Side-chain changes in a nanobody designed against ErpA

The target is the iron-sulfur cluster insertion protein ErpA from Methanosarcinaceae: MVTITDAAVAALNDVLEEQNKKDHYLRVFIAGIGCSGPSFGLALEDKVNETDKTTEVGATKVIYDVELEKTVENLVIDYIDNEMGTGFVIEDPTAEPCGGGCAGCH

The starting nanobody, numbered sequentially along its chain, is: QVQLVESVGGLVQPGDSLRLSCAASGPGFRFYSMAWFRQVPGKEREFVSHISTRNIANYADSVEGRFTISRDSAKRTVYLQMNTLAPEDTAAYYCAAVLLLAGPATEPEDFESWGQGTLVTVSS

All structures and all shifts in binding described here are computed predictions, untested by experiment.

The first round puts tyrosine in place of the binder's Leu99, in CDR3, and predicted binding is weaker. Leucine lies against the target's Gln19 and Lys21, whereas the variant cannot be placed reliably. The larger, stiffer ring may fit poorly there. The starting design remains the incumbent, the best so far and the basis for the next change.

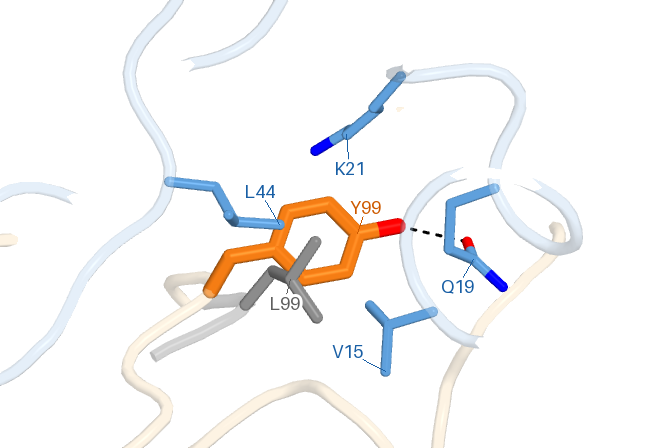
Tyrosine (orange) replaces the binder's Leu99 (gray), with target residues Val15, Gln19, Lys21 and Leu44 in blue. Dashes in these pictures mark polar contacts in a single prediction; a bond that most other predictions lack is treated as absent in the text.

Threonine in place of Ala57, in CDR2, leaves predicted affinity about the same. Neither residue keeps a contact with ErpA, and alanine stays.

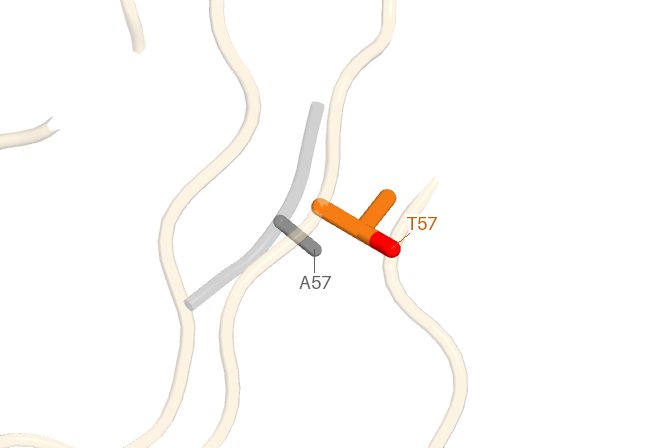
Threonine replaces Ala57, with no target residue near enough to draw.

With lysine in place of Arg54, also in CDR2, the design is less likely to bind, by the model. Arginine rests on the target's Gly87 and Val89; the lysine variant has no dependable pose. Both are positive, so arginine's reach or flat guanidinium group probably matters beyond its charge.

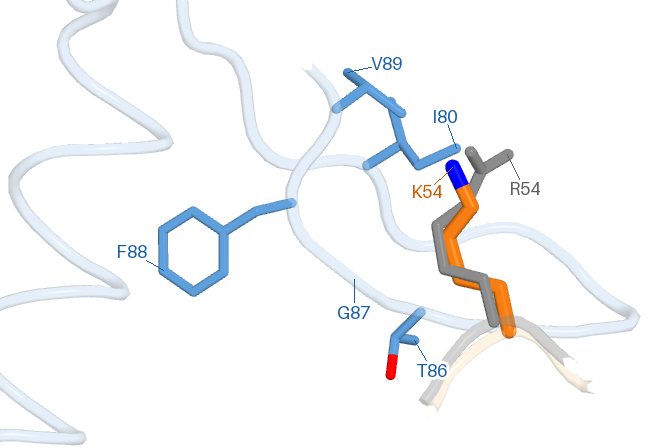
Lysine replaces Arg54 beside the target's Thr86, Gly87 and Val89.

Round four pairs serine in place of Gly28 with phenylalanine in place of Tyr32, both in CDR1, and is predicted to improve binding. Glycine only grazes Glu18 and Gln19 on a target helix, while serine hydrogen-bonds to both. Phenylalanine gives up tyrosine's hydrogen bond to Gln19 but lies against that residue. The binder's Phe31 also gains contact with target Tyr79, and its Leu99 with target Val15. Serine's bonds plausibly help, though neither change is tested alone. This variant becomes the incumbent.

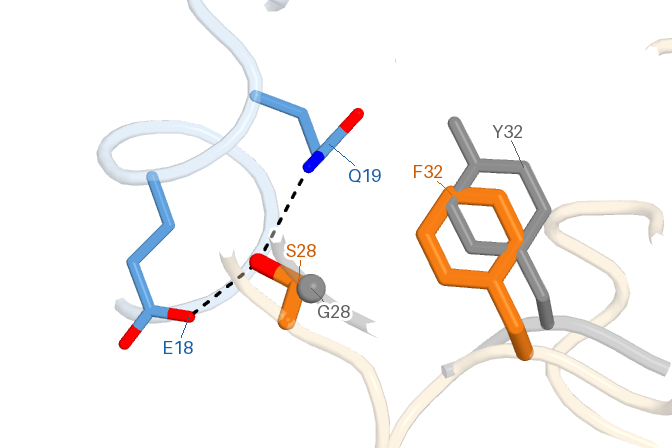
Serine replaces Gly28 and phenylalanine replaces Tyr32 near the target's Glu18 and Gln19.

Next come glutamate in place of Ser28, arginine in place of Gly103 and leucine in place of Pro104. Predicted affinity is far lower, and the variant's position is uncertain. Glutamate may be repelled by target Glu18, one of serine's partners. In CDR3, arginine may crowd the place where glycine skims target Ala31, Phe40 and Gly41 and proline meets Ala31.

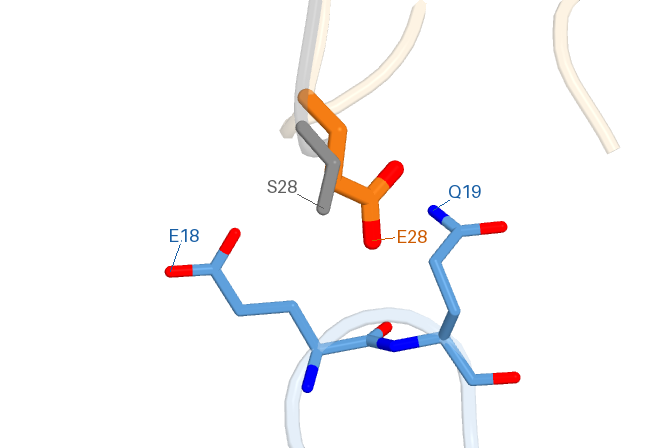
Glutamate replaces Ser28 near the target's Glu18 and Gln19, with the variant overlaid on the incumbent's pose.

Tyrosine in place of Phe31, glutamate in place of Thr53 and isoleucine in place of Leu101 are together predicted to impair binding greatly. In the incumbent, Phe31 and Leu101 share a hydrophobic patch around target Val15 and Phe88, while Thr53 brushes target Thr86 and Gly87. No credible complex emerges for the variant, but added polarity or branching near the backbone could disturb this fit.

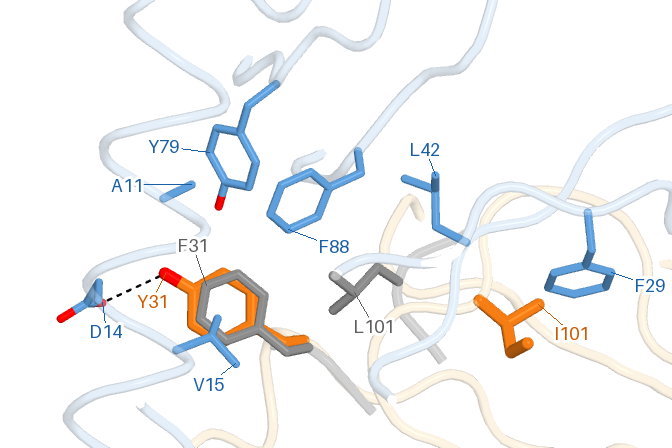
Tyrosine replaces Phe31 and isoleucine replaces Leu101 among the target's Val15, Leu42, Tyr79 and Phe88.

Round seven sets isoleucine in place of Pro104, and predicted binding is stronger. Proline sits against target Ala31, which isoleucine scarcely reaches, so the contacts do not explain the gain. Removing proline's ring may let CDR3 settle differently. The change is carried forward.

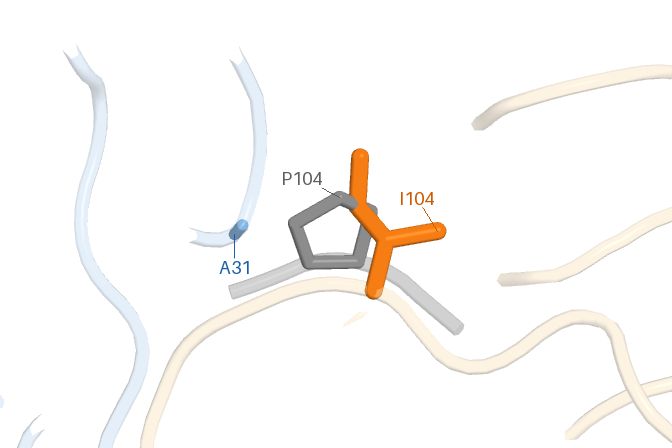
Isoleucine replaces Pro104 next to the target's Ala31.

Arginine in place of Glu107 makes no appreciable difference to predicted binding. This CDR3 position has no lasting contact with ErpA under either charge, and the incumbent stands.

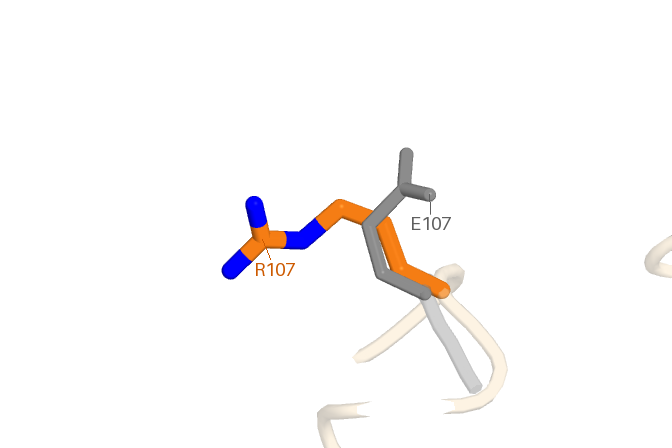
Arginine replaces Glu107, with no target residue close enough to show.

With leucine in place of Phe31, methionine in place of Leu100 and phenylalanine in place of Leu101, predicted affinity is much lower. Methionine keeps target Phe29 and adds Ala43, while the new phenylalanine adds target Leu26 and retains the backbone hydrogen bond to Leu42. However, position 31 loses target Tyr79, and the binder's Arg30 loses its salt bridges to target Asp14 and Glu18. These CDR1 losses appear to outweigh the extra CDR3 contacts.

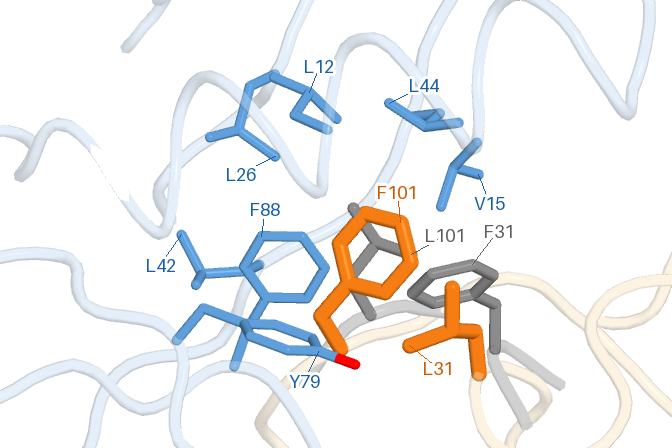
Phenylalanine replaces Leu101 and leucine replaces Phe31 near the target's Val15, Leu26, Leu42, Tyr79 and Phe88.

Round ten combines leucine in place of Phe31, arginine in place of Leu100 and leucine in place of Glu112. By the model, this design is far less likely to bind, and its placement is unresolved. Glu112 hardly meets target Lys21, so likelier causes are the missing ring at position 31 and a charge where Leu100 touches target Phe29.

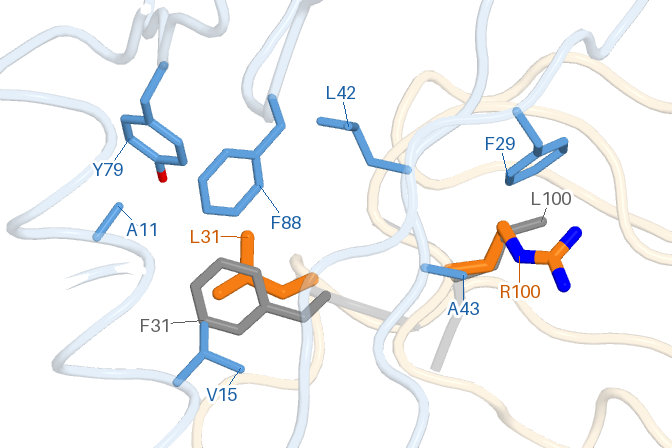
Leucine replaces Phe31 and arginine replaces Leu100 beside the target's Val15, Phe29, Ala43 and Phe88.

Valine in place of Thr53, tyrosine in place of Arg54 and methionine in place of Leu99 make predicted binding much weaker. There is no trustworthy pose to inspect. Arg54, on target Gly87 and Val89, and Leu99, on target Val15, Gln19, Lys21 and Leu44, are each sensitive to a single change in earlier rounds, so either could contribute.

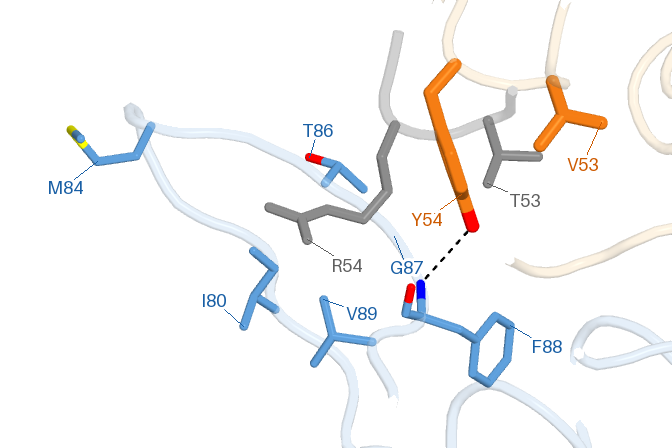
Tyrosine replaces Arg54 and valine replaces Thr53 by the target's Thr86, Gly87 and Val89.

Round twelve brings tyrosine in place of Phe31, asparagine in place of Arg54 and glutamate in place of Ile104, and is predicted to impair binding. Tyrosine hydrogen-bonds to target Asp14 but loses Tyr79, and the shorter asparagine only skims the target strand on which arginine rests. Glutamate meets target Ala31 and the binder's Ala102 gains target Ile90, apparently without making up the difference.

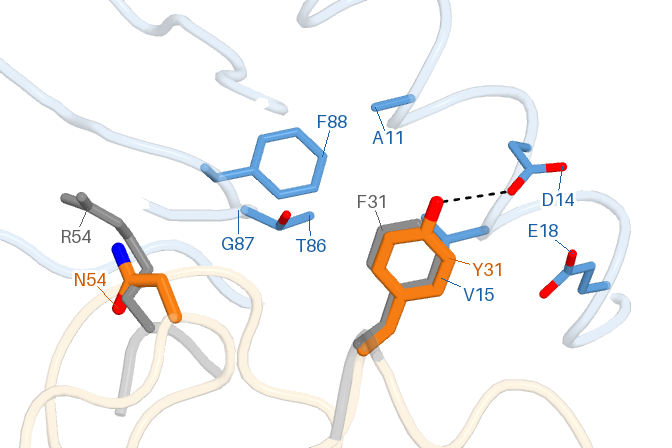
Tyrosine replaces Phe31 and asparagine replaces Arg54 near the target's Asp14, Val15, Gly87 and Phe88.

With phenylalanine in place of Met34, alanine in place of Ser52 and leucine in place of Ala102, predicted affinity is higher. Positions 34 and 52 make no stable target contact before or after. Leucine keeps alanine's contacts with target Gly41 and Leu42, including the backbone hydrogen bond to Leu42, and extends to Phe40, Val89 and Ile90. Covering this hydrophobic surface is the likeliest benefit, although indirect effects of the other changes are possible. All three enter the incumbent.

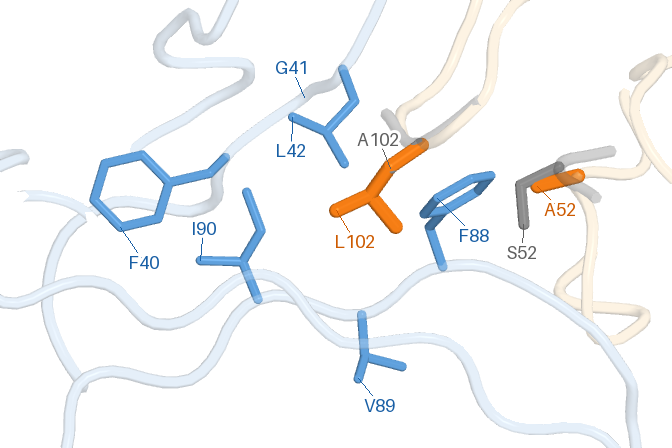
Leucine replaces Ala102 and alanine replaces Ser52, shown with the target's Phe40, Gly41, Leu42, Val89 and Ile90.

Serine in place of Arg30, isoleucine in place of Phe31 and tryptophan in place of Leu99 give far weaker predicted binding, with no settled arrangement on ErpA. Serine cannot reproduce arginine's salt bridges to target Asp14 and Glu18. Isoleucine may cover less of the hydrophobic patch, and tryptophan may be too bulky beside target Gln19 and Lys21.

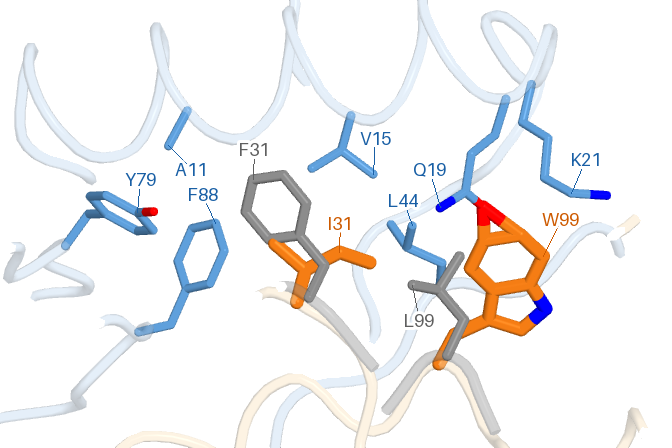
Tryptophan replaces Leu99 and isoleucine replaces Phe31 among the target's Val15, Gln19, Lys21 and Phe88.

Valine in place of Phe31, arginine in place of Leu99 and aspartate in place of Leu100 are predicted to impair binding severely. The variant's contacts cannot be read with confidence. Valine probably falls short of the ring's span from target Ala11 to Tyr79, arginine may be repelled by target Lys21, and aspartate seems a poor partner for target Phe29.

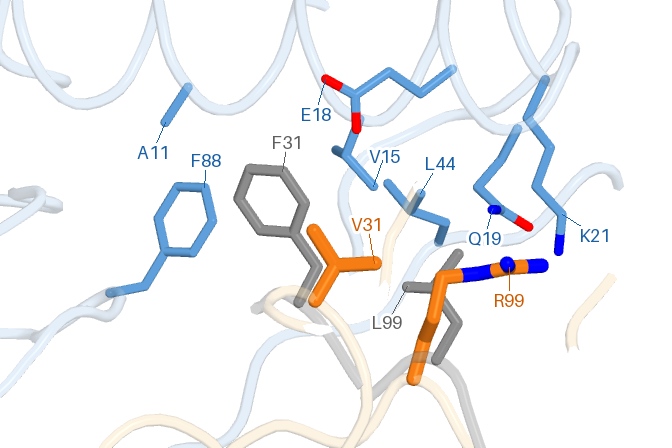
Valine replaces Phe31 and arginine replaces Leu99 near the target's Val15, Gln19, Lys21 and Phe88, with the variant superimposed on the incumbent's pose.

Round sixteen puts histidine in place of Asn58, in CDR2, and glutamate in place of Asp110, in CDR3. Predicted affinity is essentially unchanged. Neither position engages ErpA consistently in either form, and neither change is kept.

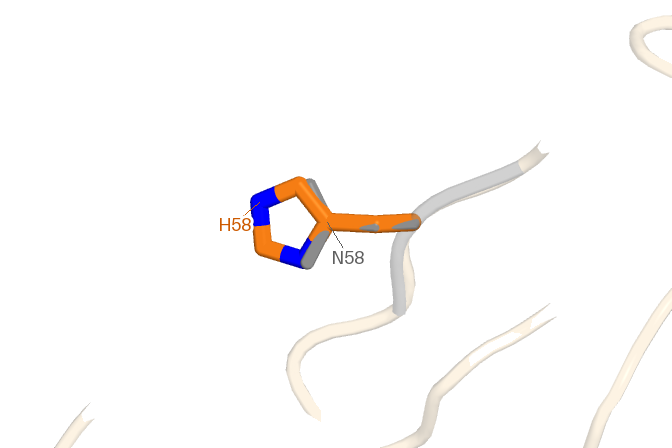
Histidine replaces Asn58, too far from the target for any of its residues to appear.

The best design is that of round thirteen, carrying Ser28, Phe32, Phe34, Ala52, Leu102 and Ile104. Its predicted binding is far stronger than the starting design's, and its interface is modelled with moderate confidence.

Its sequence is: QVQLVESVGGLVQPGDSLRLSCAASGPSFRFFSFAWFRQVPGKEREFVSHIATRNIANYADSVEGRFTISRDSAKRTVYLQMNTLAPEDTAAYYCAAVLLLLGIATEPEDFESWGQGTLVTVSS

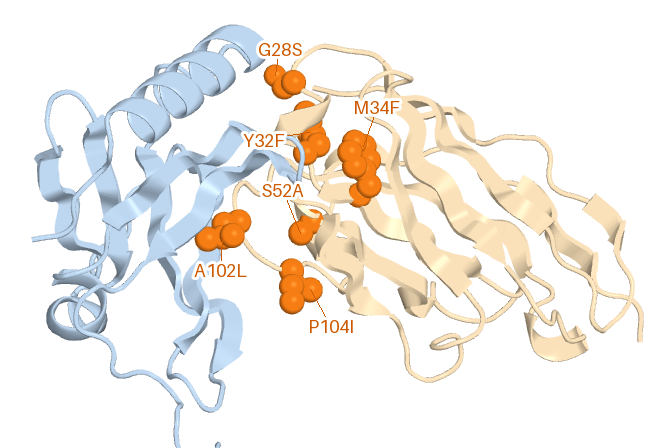
The final complex has the target in pale blue, the binder in pale orange and the changed side chains as orange spheres.

Against ErpA, the predictions favor a run of leucines in CDR3. Leu99 lies against the target helix and Leu100 against target Phe29, while Leu101 and Leu102 form backbone hydrogen bonds with target Leu42 and cover the hydrophobic strands around it. Nearby, isoleucine is preferred to proline at binder position 104. In CDR1 they favor a small hydrogen-bonding residue at 28 together with phenylalanine at 32, both beside target Gln19; arginine at 30, facing target Asp14 and Glu18; and phenylalanine at 31, spanning target Val15, Tyr79 and Phe88. In CDR2 they favor arginine at 54, along target Thr86, Gly87 and Val89.

The clearest changes to avoid are lysine at binder position 54 and tyrosine at 99, each of which lowers predicted affinity alone. Replacing Phe31 or Leu101, or placing a charge at 28, 99 or 100, is also disfavored, though tested only alongside other changes. The changes tried at 57, 58, 107 and 110, away from the interface, offer no predicted gain.